Researcher: How can a nanobody grip a surface where greasy side chains lie among charged ones, and any charge it covers must give up water? The target is the murein endopeptidase and carboxypeptidase MepS.

Target sequence: MTPEQSKIVLIARSWIGTPYVHQASTKGAGSDCLGLVRGVWRELFGQEPEQVPAYSMDWSEPQGEERMMSAACRHLIEARDGAIEAGDVLLFRMRQGAVAKHVGIVTEAENARFVHAYSGHGVVESRLSLPWAKRLVTRFKFPVEGS

Starting nanobody: QVQLVESGGGLVQAGGSLRLSCAASGRTSNIVVMGWYRQAPGKQRELVAAIIPAWSKEYGDFVKGRFTISRGNAKNTVYLQMNSLSVEDTAVYYCAAILMGSLFYDDDDDDDNIYWGQGTQVTVSS

The predicted pose of the binder on its target:
């Protein structure tokens, strides 16, 4: 695990216990799954990459999902090939054929663990179980090398 | 793009054991899960065992410790050790690989990230 990956993991784990609040991104006070990724980004780089489309944060709506995917592709580095690594951002679909998306951050590649904000649970660390692995769409990396 | 080859099926007496193997070939770099499903005549295909990244394992409820999934020395090979077999275990056993899915929902088949082998028959006689 590189120093950069270790930093991402430490930051992501520091959000554990944050209550689930739709469209929020405040450690300890409230977060949704995007809010967690935004929070880690802020702590890594000092600012968010752009104004996230907060007005359409409905993950079940096609337009909201499409905007989320476009923002991820603009600011994160997509990694479809290769092994899952600590600090990777995992993108999931929540149901078969649905446009809704969910995200989490890998904390332990060897033990298949990731941190995510999950409705009804807040920010928790979960295992990448078979139901989660089946929903995996792609993964992204934070651009930590200064590109 | 991914091809799965099963072996090790056959006829065995109740209480006996079999070891199935599955080798994946082709574009294997984005395989997330490898595992085994089974289908008896007139029944739906059901999970037997799966290996998820970092050696996490899941089993169907009916397995109850009788079967063990493991990876071979090559990361693209999995084995299913089946012990204490009974007549109810008679089925075609399919190897499965789940690949990382599509980033875009422009195709109509969300299940195109699952690849299946041809199946190997396991028959348990009383």
């Amino acid at each position: 695990m590189t120093p950069e990956q270790s930093k991402i993991v430490l930051i992501a784990r520091s959000w554990i216990g944050t209550p689930y609040v739709h469209q929020a991104s405040t450690k300890g006070a409230g977060s949704d799954c995007l809010g967690l990724v935004r929070g880690v980004w802020r702590e890594l780089f000092g600012q968010e990459p752009e104004q996230v489309p907060a007005y359409s944060m409905d993950w079940s709506e096609p337009q909201g999902e499409e905007r989320m995917m476009s923002a991820a592709c603009r600011h994160l580095i997509e990694a479809r090939d290769g092994a899952i690594e600590a600090g990777d951002v995992l993108l999931f679909r929540m149901r078969q054929g649905a446009v809704a998306k969910h995200v989490g951050i890998v904390t332990e590649a060897e033990n298949a663990r990731f941190v995510h904000a999950y409705s009804g649970h807040g920010v928790v660390e979960s295992r990448l179980s078979l139901p989660w692995a089946k929903r995996l769409v792609t993964r992204f990396k934070f651009p930590v090398e200064g590109s | 793009q991914v091809q799965l080859v099963e072996s090790g099926g056959g006829l065995v007496q109740a209480g006996g054991s079999l070891r199935l193997s599955c080798a994946a070939s082709g574009r294997t770099s984005n395989i997330v899960v490898m595992g085994w499903y089974r289908q008896a005549p007139g029944k739906q295909r059901e999970l037997v065992a799966a290996i998820i990244p970092a050696w996490s394992k899941e089993y169907g409820d009916f397995v109850k410790g009788r079967f063990t999934i493991s990876r071979g020395n090559a990361k693209n090979t999995v084995y299913l050790q089946m012990n204490s077999l009974s007549v109810e275990d008679t089925a075609v056993y399919y190897c499965a690989a789940i690949l990382m899915g599509s980033l875009f929902y422009d195709d109509d088949d969300d299940d195109d990230n699952i690849y299946w082998g041809q199946g190997t028959q396991v028959t348990v006689s009383s």

Modeller: The structures and outcomes here are all computed predictions of the interface, not measurements. Numbering is sequential along each chain, with no antibody scheme. The starting nanobody, our baseline, has no reliable placement on the target.

Researcher: The first step changes binder proline 53 to arginine in CDR2, with methionine 100 to alanine and serine 102 to glycine in CDR3. What happens?

Modeller: Predicted affinity falls, so the baseline stays. Neither design docks convincingly, which leaves the comparison uncertain and no contacts to explain it.

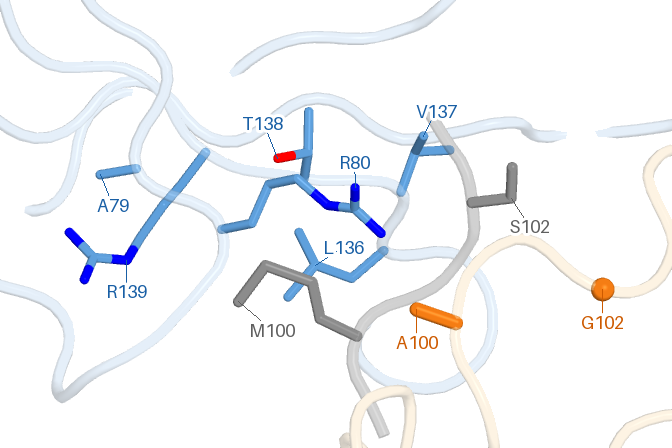
Methionine 100 to alanine and serine 102 to glycine are shown near target Arg80 and Leu136 through Arg139, with old side chains gray, new ones orange and target residues blue. Throughout, dashed lines are the polar contacts of just the one model drawn; some don't hold up in repeat predictions, and the text doesn't count them.

Researcher: What about glutamate 58 to histidine in CDR2, with glycine 101 to histidine and leucine 103 to phenylalanine in CDR3?

Modeller: A predicted loss, and the edits are dropped. All three introduce rings, but the placement remains too doubtful to show what they meet.

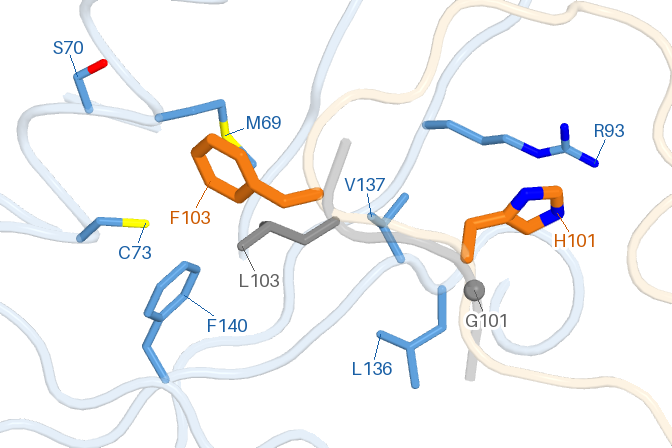
Leucine 103 to phenylalanine and glycine 101 to histidine appear with target Met69, Arg93 and Val137.

Researcher: And isoleucine 98 to serine, early in CDR3?

Modeller: Predicted binding is reduced, so isoleucine stays. A hydrophobic side chain becomes small and polar, but there is still no dependable structure to interpret.

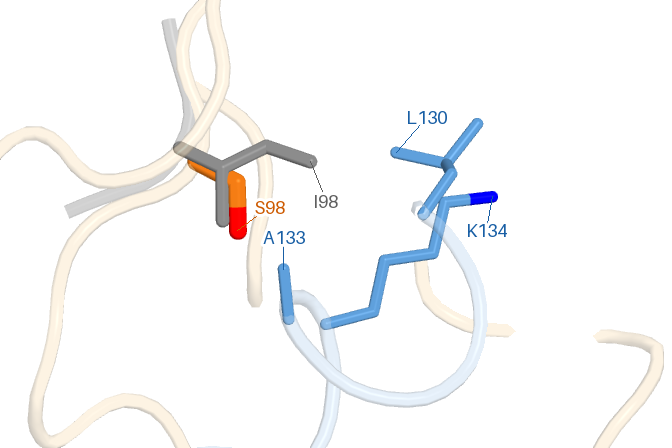
Isoleucine 98 to serine is shown with target Leu130, Ala133 and Lys134.

Researcher: What does tryptophan 55 to tyrosine do in CDR2?

Modeller: Predicted affinity rises, and this becomes the baseline. The nanobody now takes a credible position, with its Tyr55 resting against target Glu110. The smaller ring and its hydroxyl may suit that polar loop better, though tryptophan's contacts are unknown.

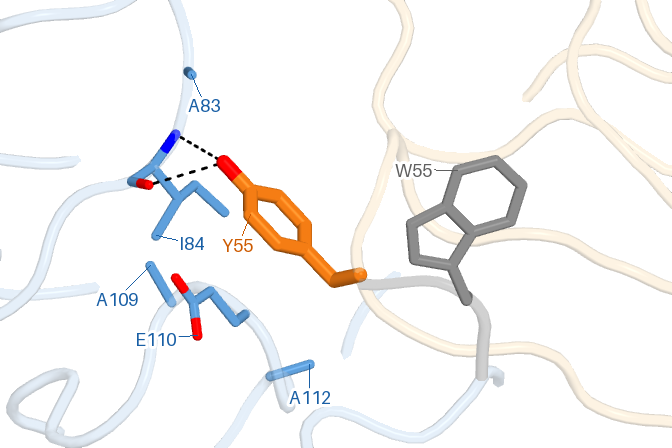
Tryptophan 55 to tyrosine appears with target Ile84, Ala109 and Glu110.

Researcher: Next, lysine 57 to threonine in CDR2, with leucine 103 to aspartate and tyrosine 105 to aspartate in CDR3?

Modeller: A predicted gain, and all three are carried forward. Binder Lys57 only grazes target Arg127, whereas Thr57 makes a backbone hydrogen bond to it, and removing a positive charge there may ease repulsion. Binder Asp103 gives up leucine's packing on target Met69 and Val137, while position 105 has no lasting contact either way. Binder Gly101 switches its backbone hydrogen bond from target Leu136 to Val137, and binder Met100 leaves target Arg80. No single edit can be credited.

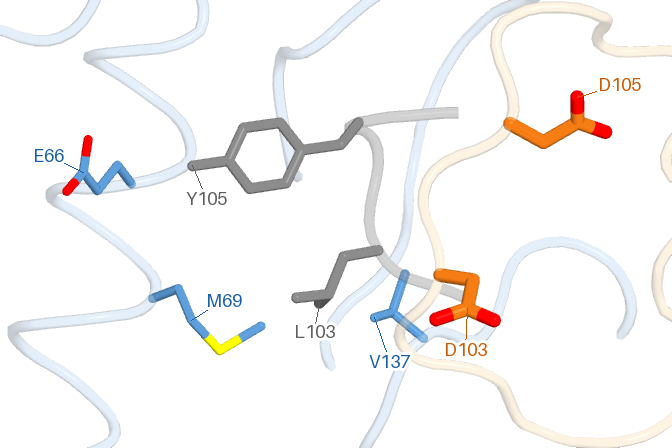
Leucine 103 to aspartate and tyrosine 105 to aspartate are shown with target Glu66, Met69 and Val137.

Researcher: How about alanine 54 to leucine and tyrosine 55 to isoleucine in CDR2, plus isoleucine 98 to histidine?

Modeller: Predicted affinity falls sharply, and none is kept. In the baseline, binder Ala54 and Tyr55 brush the target loop at Glu110, and binder Ile98 lies against target Lys134. The variant has no trustworthy placement, and the three effects cannot be separated.

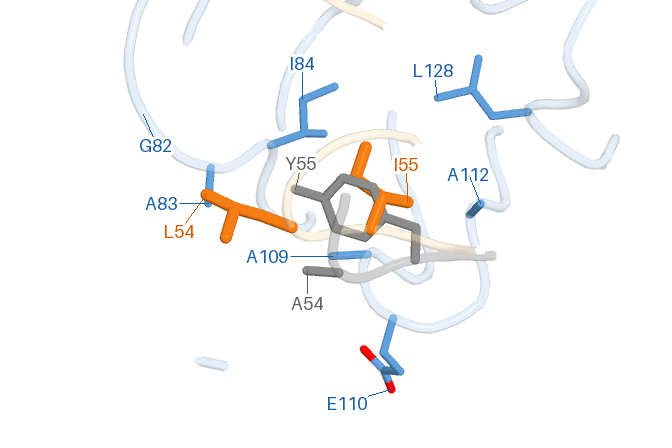
Tyrosine 55 to isoleucine and alanine 54 to leucine appear with target Ile84, Ala109 and Glu110.

Researcher: And tyrosine 55 to asparagine, with glycine 101 to arginine and aspartate 110 to asparagine in CDR3?

Modeller: Predicted binding is reduced, so the baseline holds. Binder Asn55 loses the light contact with target Glu110. Binder Arg101 keeps the backbone bond to target Val137 and packs there, but brings positive charge near target Arg93. Meanwhile, binder Asp110's salt bridge to that arginine gives way to an asparagine skimming target Gln96. Poorer charge matching is a plausible contributor.

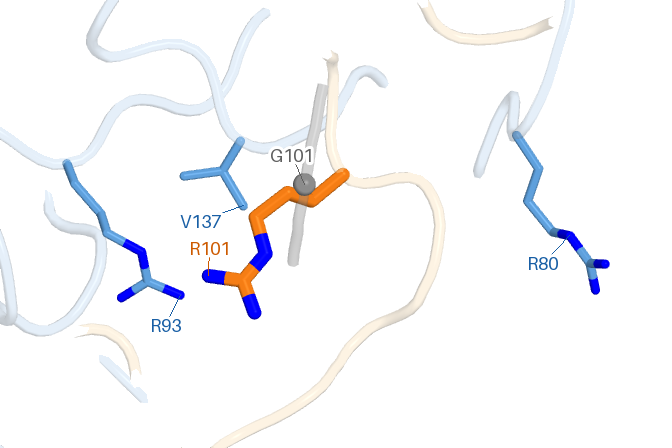
Glycine 101 to arginine is shown with target Arg80, Arg93 and Val137.

Researcher: What of tyrosine 55 to isoleucine, methionine 100 to alanine and glycine 101 to isoleucine together?

Modeller: A large predicted loss, so they are discarded. The baseline's Met100 lies along target Leu136 through Arg139, with its Gly101 bonded to that strand. The variant no longer docks reliably. Shortening one side chain and enlarging its neighbour could spoil this fit, but the edit at 55 might also be responsible.

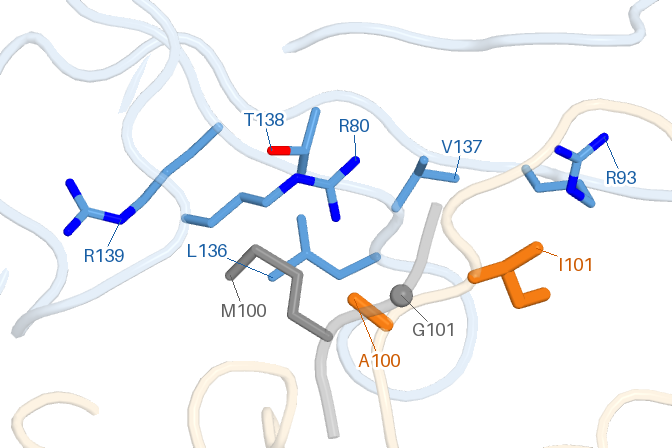
Methionine 100 to alanine and glycine 101 to isoleucine appear with target Leu136 through Arg139.

Researcher: What about tyrosine 55 to valine alone?

Modeller: Predicted affinity falls steeply, and tyrosine stays. Its faint contact with target Glu110 hardly explains why the whole placement becomes uncertain. Valine, like isoleucine, branches next to the backbone and may disfavor the shape CDR2 needs.

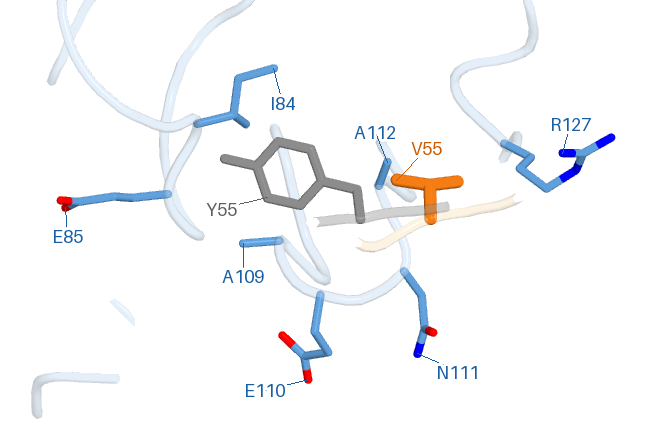
Tyrosine 55 to valine is shown with target Ala109, Glu110 and Asn111.

Researcher: And serine 102 to glycine by itself?

Modeller: Predicted binding is essentially unchanged, so serine remains. It grazes target Arg80 and Val137, while glycine grazes Arg93 and Val137. Binder Gly101 gains a backbone bond to target Leu136 and binder Asp108 loses packing on target Arg95, changes that may offset each other.

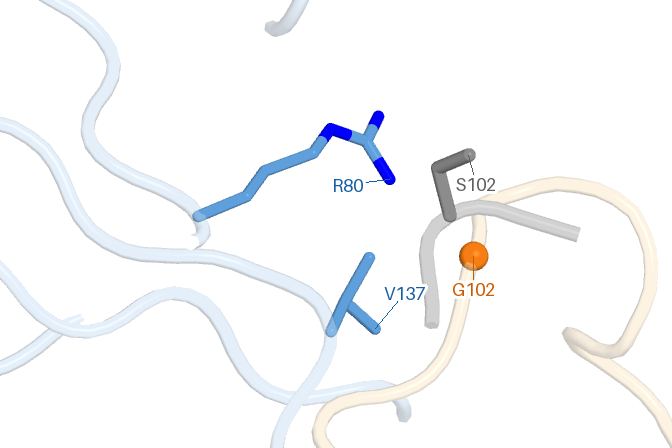
Serine 102 to glycine appears with target Arg80 and Val137.

Researcher: Further along CDR3, what does aspartate 107 to histidine do?

Modeller: Predicted affinity holds about level, and the edit is not kept. Neither side chain engages the target steadily, which probably explains the indifference.

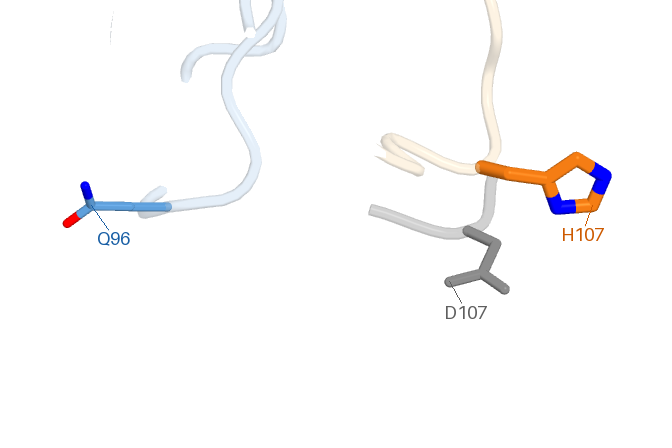
Aspartate 107 to histidine is shown with target Gln96.

Researcher: How does methionine 100 to asparagine fare?

Modeller: Predicted binding is greatly reduced, so methionine stays. It covers target Leu136, Val137, Thr138 and Arg139, whereas the asparagine variant finds no convincing position. A short polar amide probably cannot replace a long, flexible, nonpolar chain along that strand.

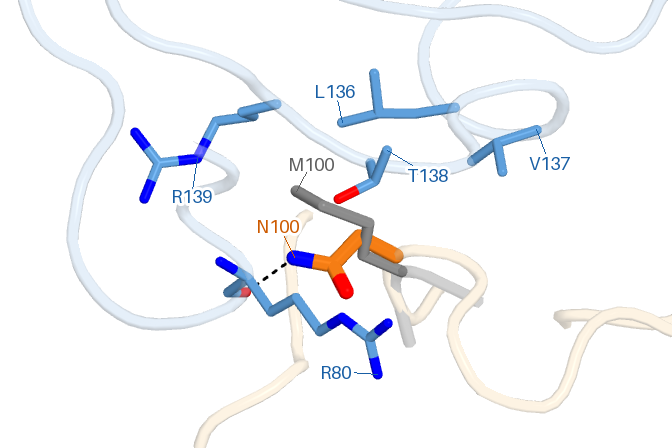
Methionine 100 to asparagine appears with target Leu136 through Arg139.

Researcher: Back in CDR2, what about proline 53 to leucine?

Modeller: A large predicted gain, giving a new baseline. Proline makes no stable contact, but leucine nestles against target Ile84, Ala109, Ala112 and Leu128. Binder Ile52 also gains packing on target Leu130, although binder Asp108 leaves target Arg95. Covering the hydrophobic patch likely drives the gain, perhaps helped by releasing proline's backbone constraint.

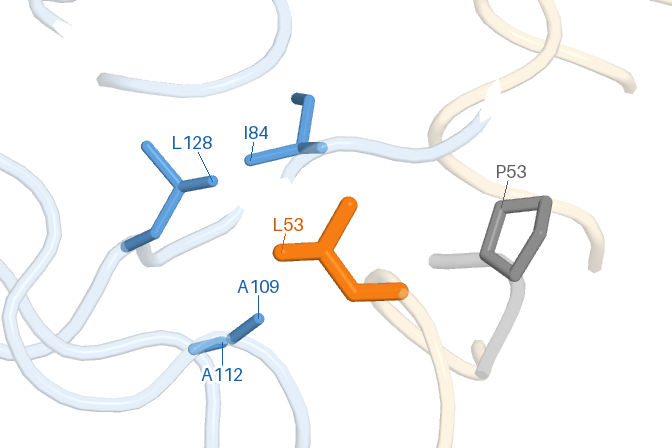
Proline 53 to leucine is shown with target Ile84, Ala109, Ala112 and Leu128.

Researcher: And valine 33 to alanine in CDR1, with leucine 53 to arginine and glutamate 58 to serine?

Modeller: Predicted affinity falls a long way, and all are dropped. Binder Ala33 loses valine's contact with target Leu130. Binder Arg53 gains a salt bridge to target Glu110 but abandons Ile84 and Leu128. Binder Glu58 has a salt bridge to target Arg127 and a hydrogen bond to the backbone of target Leu130, while serine merely brushes Arg127. Even with a new backbone bond from binder Ala54 to target Glu110, the added polar contacts apparently cannot repay the combined losses.

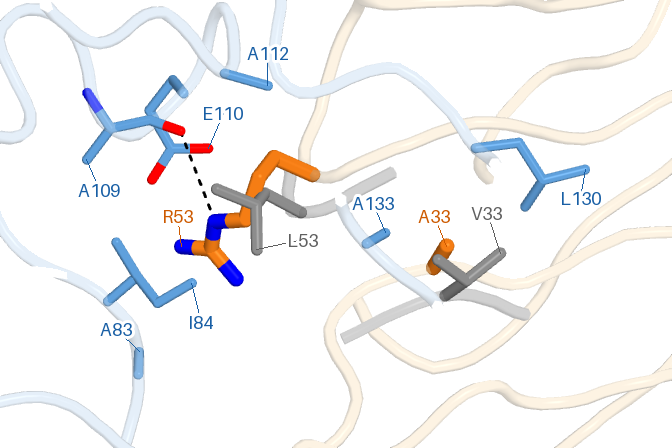
Leucine 53 to arginine and valine 33 to alanine appear with target Ile84, Glu110 and Leu130.

Researcher: What does isoleucine 98 to leucine do?

Modeller: There is no clear predicted change, so the baseline stands. Both lean on target Lys134, and leucine also reaches Ala133. Binder Ser29 gains contact with target Gly82, but binder Asn113 loses its hydrogen bond to the backbone of target Lys134.

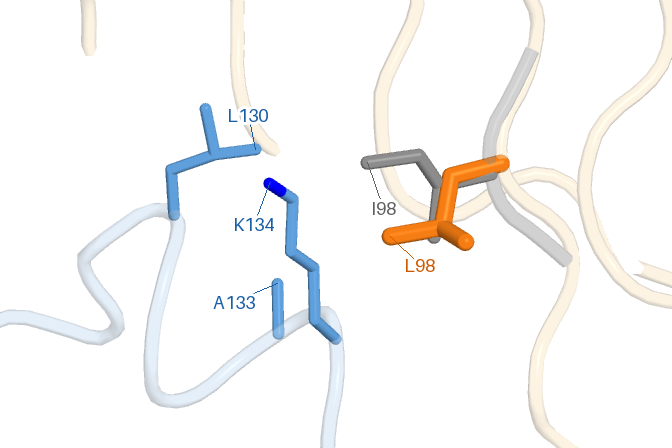
Isoleucine 98 to leucine is shown with target Leu130, Ala133 and Lys134.

Researcher: And isoleucine 98 to valine?

Modeller: Predicted binding is about the same, and isoleucine is retained. Valine still meets target Lys134, though binder Ala50 loses target Leu130 and binder Leu53 loses target Ala109. The lysine's hydrocarbon stem seems to accept several aliphatic partners.

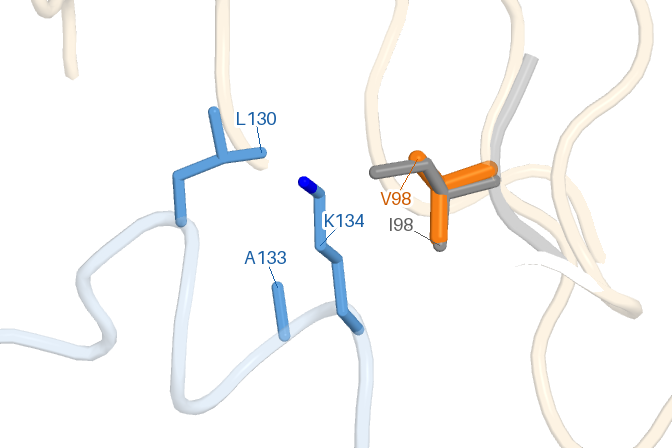
Isoleucine 98 to valine appears with target Leu130, Ala133 and Lys134.

Researcher: Which design is best overall?

Modeller: The one carrying proline 53 to leucine, tryptophan 55 to tyrosine, lysine 57 to threonine, leucine 103 to aspartate and tyrosine 105 to aspartate. Predicted binding is greatly improved over the start, and the interface is modelled with confidence.

Final nanobody: QVQLVESGGGLVQAGGSLRLSCAASGRTSNIVVMGWYRQAPGKQRELVAAIILAYSTEYGDFVKGRFTISRGNAKNTVYLQMNSLSVEDTAVYYCAAILMGSDFDDDDDDDDNIYWGQGTQVTVSS

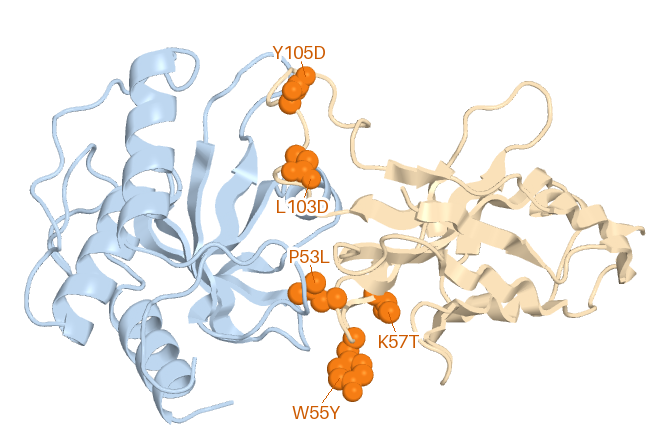
The final complex shows the target in pale blue and the binder in pale orange, with side chains that differ from the start as orange spheres.

Researcher: So what does this target want from a binder?

Modeller: The predictions favor hydrophobic anchors at binder positions 53 and 100: leucine on the patch around target Ile84 and Leu128, and methionine along target Leu136, Thr138 and Arg139. They prefer tyrosine at binder 55, which ends up packed against target Glu110 and bonded to its backbone, and an aliphatic residue at 98 against target Lys134. Binder Val33, Leu47, Ala50 and Ile52 gather around target Leu130.

Polar pairs complete the modelled interface, though no step isolates them: binder Glu58 with target Arg127, binder Asp110 with target Arg93, and binder Gly101 with the backbone of target Val137. The predictions argue against valine at binder 55, short polar residues at 100 and, more tentatively, serine at 98 or positive charge beside the target's arginines.